# Shaping a nanobody against MopA

How does a binder cover greasy side chains when charged groups and exposed backbone lie right beside them? That was the problem on MopA, a molybdenum-pterin-binding protein from Candidatus Brocadiales, where burying the hydrophobic surface risked stripping water from its polar neighbours. All structures and binding effects described here came from a prediction model, and none from a laboratory experiment.

Target sequence, possibly a single domain: MFVTHFCFYNRYSFYLTPLCQYRYNASGLMKVKFKIWMEQDGSVAFAEGRRMLLEAVDRLGSLNAAAKELGMSYRAAWGKIKATEKTLGMKLLDVTTGGKGGGGAKLTREARELVSFYNSYMQKISLIAEKEFKLMFKQK

Starting nanobody: DVQLQASGGGSVQAGGSLRLSCVASQNILDFFYVGWYRQVPGSQRERVALIFNGKTFYAGSVEGRFTISRDNAKNSIYLQMNNLKPEDSAVYYCRAAGARSYWGQGTQVTVSS

Computed backbone of the complex, before any changes:
């Protein structure tokens, strides 16, 4: 069961719902892309943007640096992490002492597993989506 | 509707052990994650232990002392609490969470000095 089947949008290097970008996996083949997010109790629990933020924290060791890489403020990035923590009841970051913009930050073991789960799920869904697209294309 | 029935609380002296149980009214494998939370009056519920994606996770304050487990055949989730401390005194709630979250009614754990 897919949460969405949707389109990518230009100028932002991201896509919005109304524009689909299909790309084939060989020279002339179109590919399909989509977004999925998880909801719990009517709230966004986890999504691609939060996954990217956590992976950036893991690479950079700093929420402030991760936020800058993704083009958002520290406060917005912190708010998104805290919202997921509240919705899921999981702790996602261990913040170490520091004076500037949050100091250091590490992913908790829960956060690493959440990211791993999401990536694995997305990979499986992507294979299904590509397979189904190829089948529908061939039927024409 | 999902019902969670928690039990196994009680009073114990510091250093003692208790085992909490939580029986679910449906298959616990249908949930995204299951776990135990605790709350003292005047505070928010705090995560104690989770089973998520086949792995276990613990609050730092209980790691090494508490063990979460499940018995899928009995639709049950357990919390083995060893080397209990007075600061472990709380109402303990089991949780089963997927698209919706469900909570048990709570079971009181009291650890005396």
């Amino acid at each position: 069961m897919f949460v969405t089947h949707f389109c990518f949008y230009n100028r932002y290097s991201f896509y919005l719902t109304p524009l689909c970008q299909y790309r084939y996996n060989a020279s002339g083949l179109m590919k399909v892309k989509f977004k999925i997010w998880m909801e719990q109790d009517g709230s966004v629990a986890f999504a691609e943007g939060r996954r990217m933020l956590l992976e950036a924290v893991d690479r950079l060791g700093s929420l402030n640096a991760a936020a800058k890489e993704l083009g958002m403020s520290y406060r917005a990035a912190w708010g998104k992490i805290k919202a997921t923590e509240k919705t899921l009841g999981m702790k996602l970051l261990d913040v170490t002492t520091g004076g500037k913009g949050g100091g250091g930050a590490k992913l908790t073991r829960e956060a690493r597993e959440l990211v791993s789960f999401y990536n694995s799920y997305m990979q499986k869904i992507s294979l299904i989506a590509e397979k189904e697209f190829k089948l529908m294309f061939k039927q024409k | 509707d999902v019902q969670l029935q928690a039990s196994g609380g009680g009073s114990v002296q510091a250093g003692g052990s208790l085992r909490l149980s939580c029986v679910a009214s449906q298959n616990i494998l249908d949930f995204f994650y299951v776990g135990w939370y605790r709350q003292v009056p005047g505070s928010q519920r705090e995560r104690v232990a989770l089973i998520f994606n086949g792995k276990t996770f613990y609050a730092g304050s209980v790691e090494g002392r508490f063990t979460i487990s499940r018995d899928n055949a009995k639709n049950s989730i357990y919390l083995q609490m060893n080397n209990l401390k007075p600061e472990d005194s709380a109402v303990y709630y089991c949780r089963a969470a997927g698209a919706r979250s469900y909570w048990g009614q709570g079971t009181q754990v009291t650890v005396s000095s």

Residues are numbered sequentially along each chain, not by an antibody scheme. Every substitution was made in the nanobody, and each variant was built from and compared with the running best.

## 1. F52K and A99Y

With F52K and A99Y, the nanobody was far less likely to bind, by the model. F52 in CDR2 had rested against target M90, E113, L114 and F117, while A99 in CDR3 had made a backbone-to-backbone hydrogen bond with target D41. The variant had no reliable pose. Charge on a largely greasy patch was a plausible cause, as was bulk at 99, and the starting design stayed.

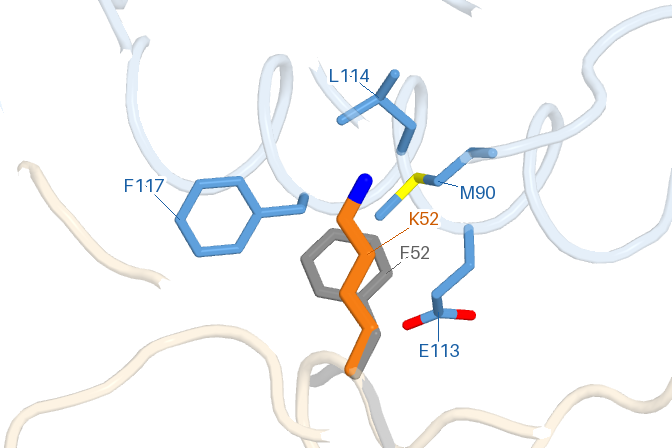
F52K laid onto the earlier pose near target M90, E113, L114 and F117, with the old side chain gray, the new one orange and target residues blue. The close-ups each come from a single predicted structure, whose polar contacts are dashed; the text goes by what most predictions agree on, which may be fewer bonds.

## 2. Y33A and A97S

Y33A with A97S gave an expected stronger binder, which became the running best. In CDR1, alanine gave up tyrosine's packing on target L88 and M90 and its hydrogen bond to the L88 backbone. However, binder F32 now reached L88, and S97 hydrogen-bonded to target Q40, which alanine had only grazed. Binder R95 also gained a bond to the target T87 backbone, and R100 settled against target D41. Either substitution could have driven the gain.

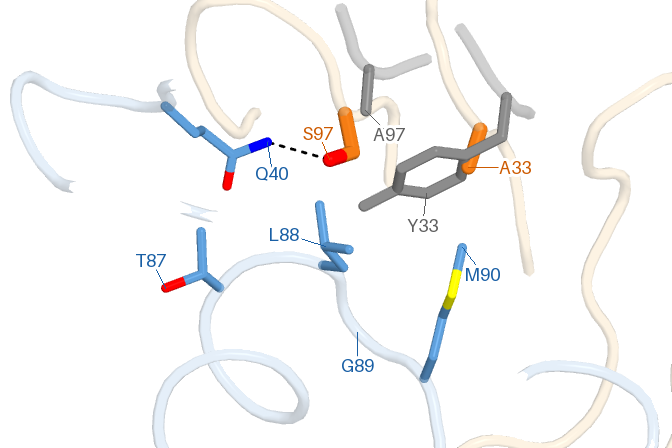
Y33A and A97S beside target Q40, T87, L88, G89 and M90.

## 3. F52Y, F57L and S97G

Combining F52Y, F57L and S97G made binding far less likely, by the model, and the variant was dropped. No dependable pose emerged. Tyrosine added a hydroxyl at the hydrophobic patch, leucine replaced the ring lying across target R109, E110 and E113, and glycine removed the hydroxyl that bonded to target Q40. Their effects could not be separated.

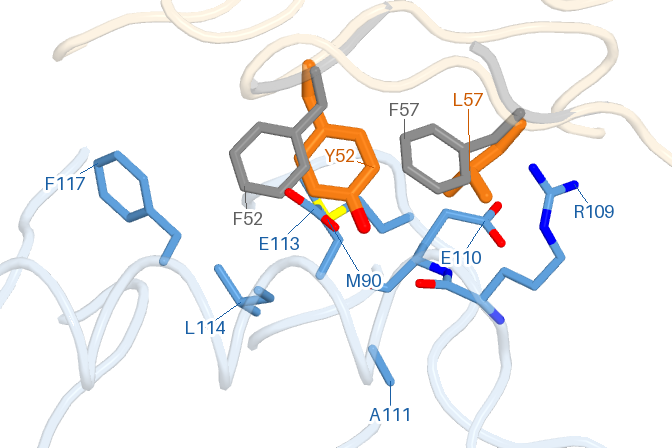
F52Y and F57L laid onto the earlier pose, with target M90, R109, E110, E113, L114 and F117.

## 4. K55Y, F57Y and A99H

The variant carrying K55Y, F57Y and A99H was expected to be a far weaker binder and was not kept. Binder K55 had formed a salt bridge with target E113, which tyrosine could not reproduce. Position 57 gained a hydroxyl and 99 a ring, but without a convincing pose the blame remained unassigned.

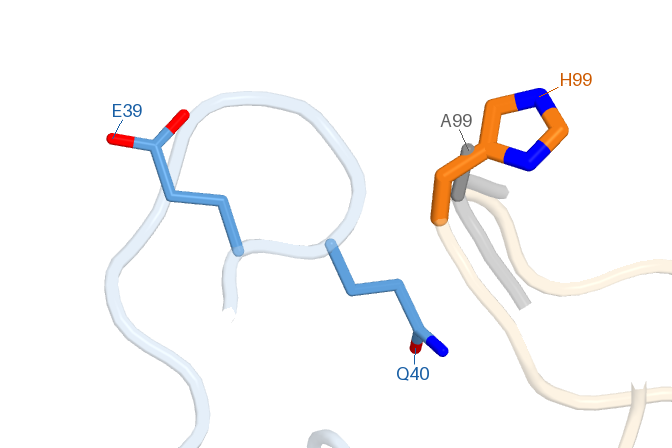
A99H laid onto the earlier pose beside target E39 and Q40.

## 5. L29E and S97A

L29E and S97A left predicted binding about the same, so the running best stood. Position 29 in CDR1 made no steady contact with either side chain. Alanine lost the bond to target Q40 and binder R100 left target D41, while binder N53 gained packing on target F117. The serine's bond therefore seemed dispensable here.

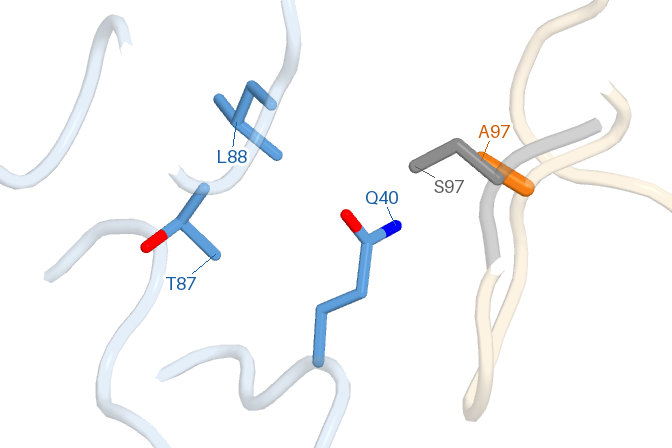
S97A beside target Q40, T87 and L88.

## 6. T56Q and R100K

An expected stronger binder came from T56Q and R100K, and both were carried forward. In CDR2, the backbone hydrogen bond from position 56 to target R109 faded to a light touch. K100 lay against target D41 as arginine had, keeping a positive charge near the acid. Binder R95 gained a bond to the target K86 backbone, which may have helped, though the contacts did not clearly explain the improvement.

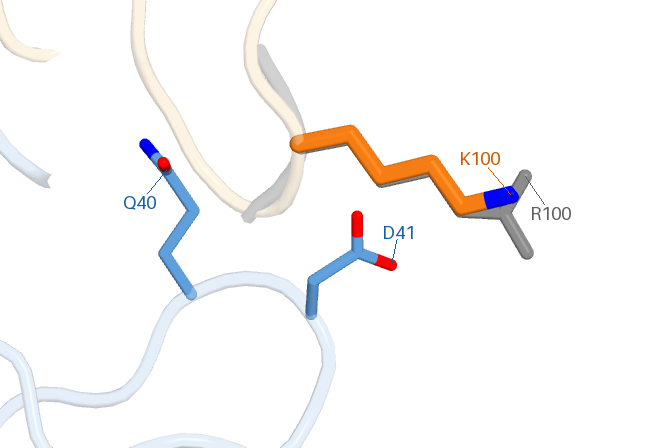
R100K beside target Q40 and D41.

## 7. Q56L and S101T

After Q56L and S101T, the nanobody was about as likely to bind, by the model, and neither was adopted. Leucine only brushed target R109, as glutamine had. T101 in CDR3 and the binder K100 backbone gained hydrogen bonds to target Q40 while S97 lost its own, suggesting that Q40 had merely traded partners.

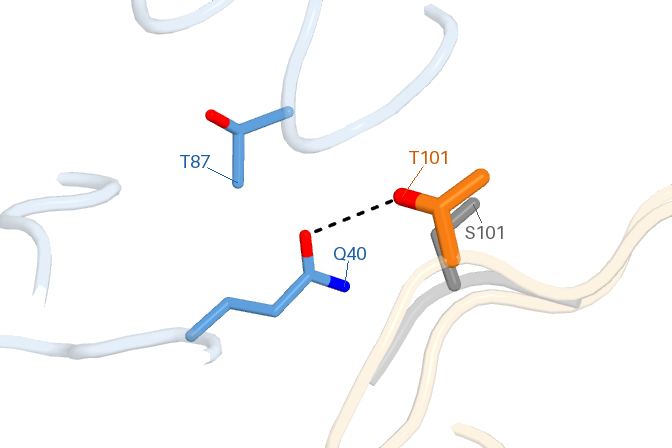
S101T beside target Q40 and T87.

## 8. F52I and R95T

F52I together with R95T was expected to be a far weaker binder and was discarded. No trustworthy pose was found. Isoleucine kept position 52 hydrophobic but lacked the flat ring that had covered target M90, L114 and F117. Threonine was probably too short to replace the bonds from R95, in CDR3, to the target K86 and T87 backbone.

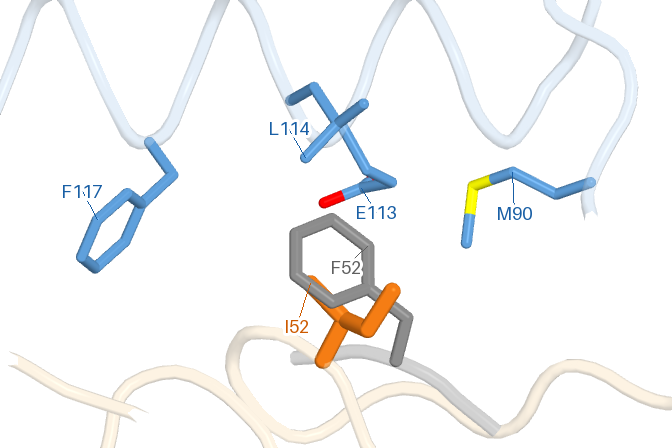
F52I among target M90, E113, L114 and F117.

## 9. R95D and K100R

R95D and K100R made the nanobody far less likely to bind, by the model, leaving the running best unchanged. The complex was too uncertain to read. Arginine at 100 had been accommodated earlier, so suspicion fell on R95D. Backbone carbonyls at the end of a helix, as around target K86 and T87, generally suit a positive hydrogen-bond donor, which aspartate is not.

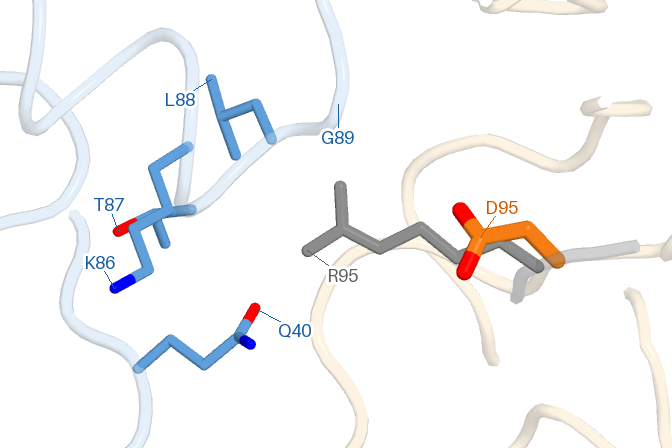
R95D near target Q40, K86, T87, L88 and G89.

## 10. Q56W and S97A

A weaker binder was expected from Q56W with S97A, and the pair was set aside. W56 regained the backbone bond to target R109, while A97 lost the bond to target Q40. Binder R95 picked up Q40 but released the target K86 backbone, and S101 bonded to target D41. Binder F32, however, lost target L88 and L114, so the new hydrogen bonds may not have repaid the lost packing.

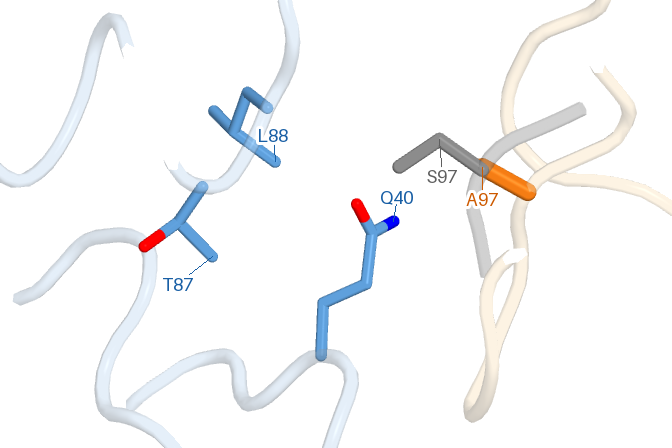
S97A with target Q40, T87 and L88.

## 11. A99S and S101T

With A99S and S101T, expected binding was essentially unchanged, and the running best remained. S99 preserved the backbone bond to target D41, showing that a small polar side chain could fit. T101 again took over target Q40 from binder S97.

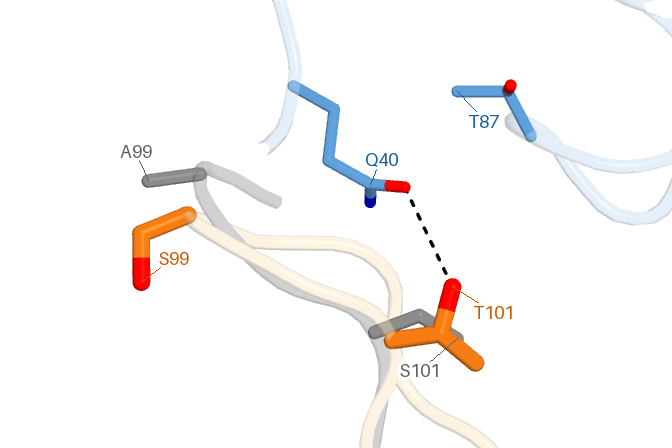
A99S and S101T near target Q40 and T87.

## 12. F32L, S97R and A99P

By the model, F32L, S97R and A99P made binding far less likely, so none was retained. The variant lacked a credible pose. F32 had spanned target M38, L88, L114 and F117, a reach that leucine might not match. Arginine could have crowded target Q40, and proline could have distorted the backbone that paired with target D41.

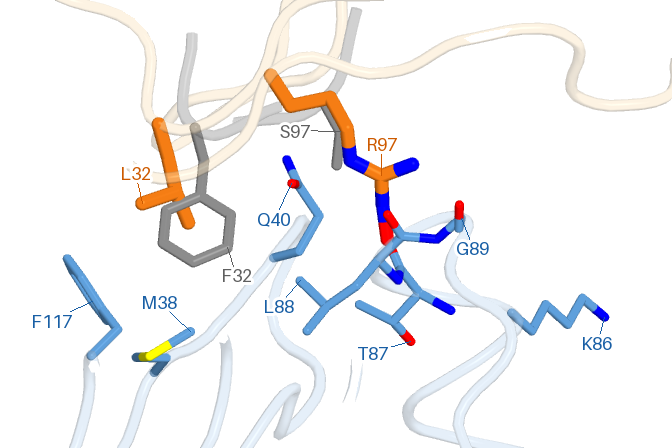
F32L and S97R among target M38, Q40, K86, T87, L88, G89 and F117.

## 13. F57D and S97F

F57D plus S97F produced an expected far weaker binder, which was rejected. The model could not place it with confidence. Aspartate replaced a packing ring with negative charge beside target E110 and E113, inviting repulsion, while phenylalanine put a bulky group where serine had bonded to target Q40.

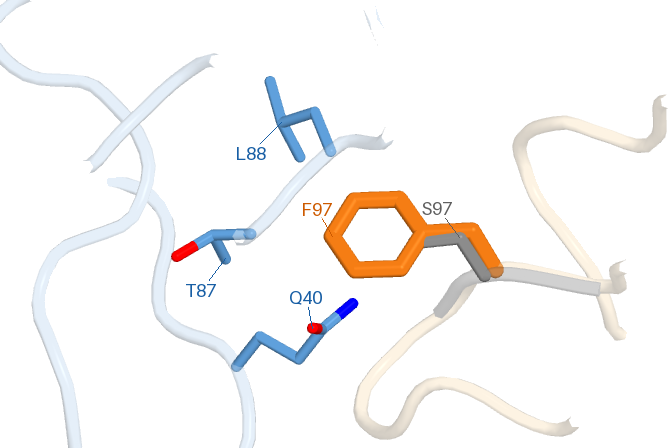
S97F laid onto the earlier pose near target Q40, T87 and L88.

## 14. L29E, D30N and A33N

L29E, D30N and A33N made the nanobody more likely to bind, by the model, and gave a new running best. Positions 29 and 30 had no steady target contact before or after. N33 restored a hydrogen bond to the target L88 backbone without the original tyrosine's bulk. That was the most visible explanation, although it was not tested alone.

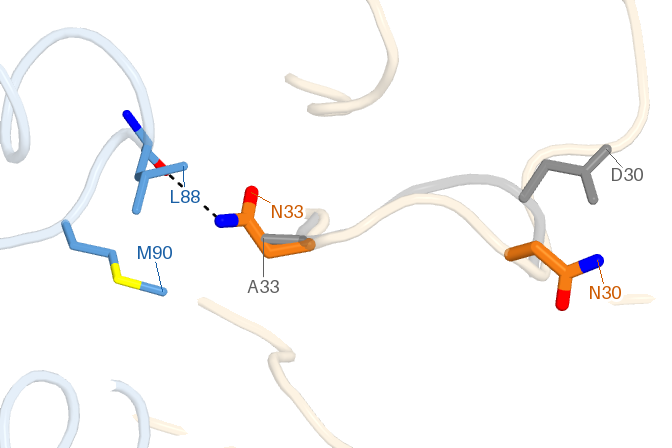
A33N and D30N near target L88 and M90.

## 15. F32G and S101G

The variant with F32G and S101G was expected to be a weaker binder and went no further. G32 lost the packing on target M38, L88, L114 and F117, probably the main cost. Position 101 still only skimmed target Q40, but binder S97 and the G98 backbone lost their bonds to it, perhaps because CDR3 had loosened.

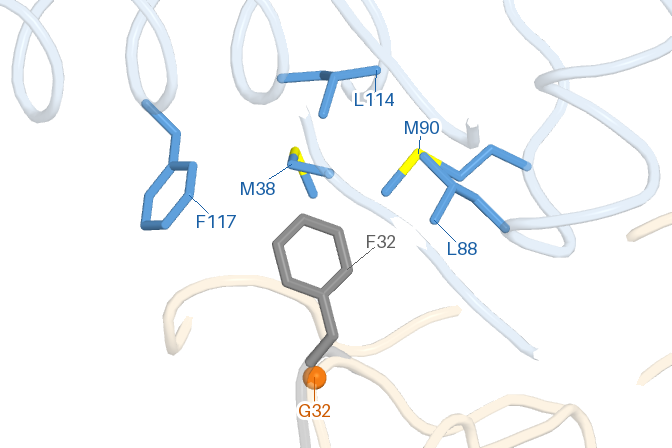
F32G facing target M38, L88, M90, L114 and F117.

## 16. N33G and S97A

N33G and S97A left the nanobody less likely to bind, by the model, and were not kept. The bonds to the target L88 backbone and Q40 disappeared, and binder F32 slipped off target L114. Since S97A had been tolerated in variant 5, N33G was the likelier cause, possibly through added flexibility as well as the lost bond.

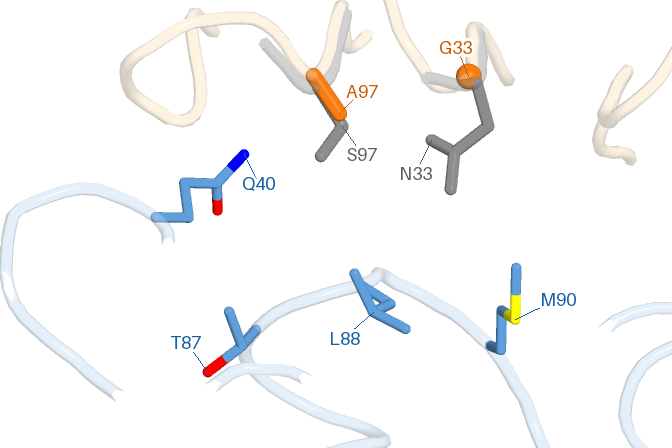
S97A and N33G near target Q40, T87, L88 and M90.

## What the predictions favored

The best design was variant 14, which differed from the start by L29E, D30N, Y33N, T56Q, A97S and R100K. It had a confidently modelled interface and was expected to be a far stronger binder than the starting nanobody.

Final nanobody: DVQLQASGGGSVQAGGSLRLSCVASQNIENFFNVGWYRQVPGSQRERVALIFNGKQFYAGSVEGRFTISRDNAKNSIYLQMNNLKPEDSAVYYCRASGAKSYWGQGTQVTVSS

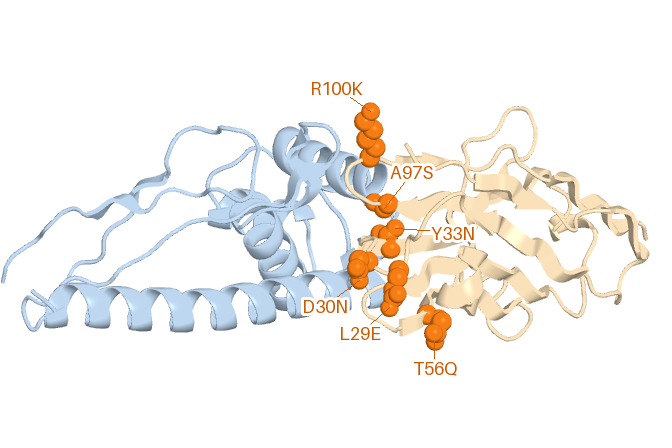
The final complex, with the target pale blue, the binder pale orange and side chains that differ from the start as orange spheres.

The predictions favored phenylalanines at binder positions 32 and 52 over the target's M38, L88, M90, L114 and F117, supported by binder L50. On the helix alongside, binder F57 covered target R109, E110 and E113, while binder R47 paired with E110, and binder K55 and N53 with E113. The target backbone from T87 to G89 was served by hydrogen bonds from binder R95, N33 and Y37. Near target Q40 and D41, the model preferred small residues at binder 97 to 99, where the backbone did much of the bonding.

The predictions argued against replacing those phenylalanines, removing the positive charge at 55 or 95, placing an acid at 57, putting glycine at 33, or putting bulk or proline at 97 to 99. Each warning came from combined substitutions, so the individual contributions remained inferences.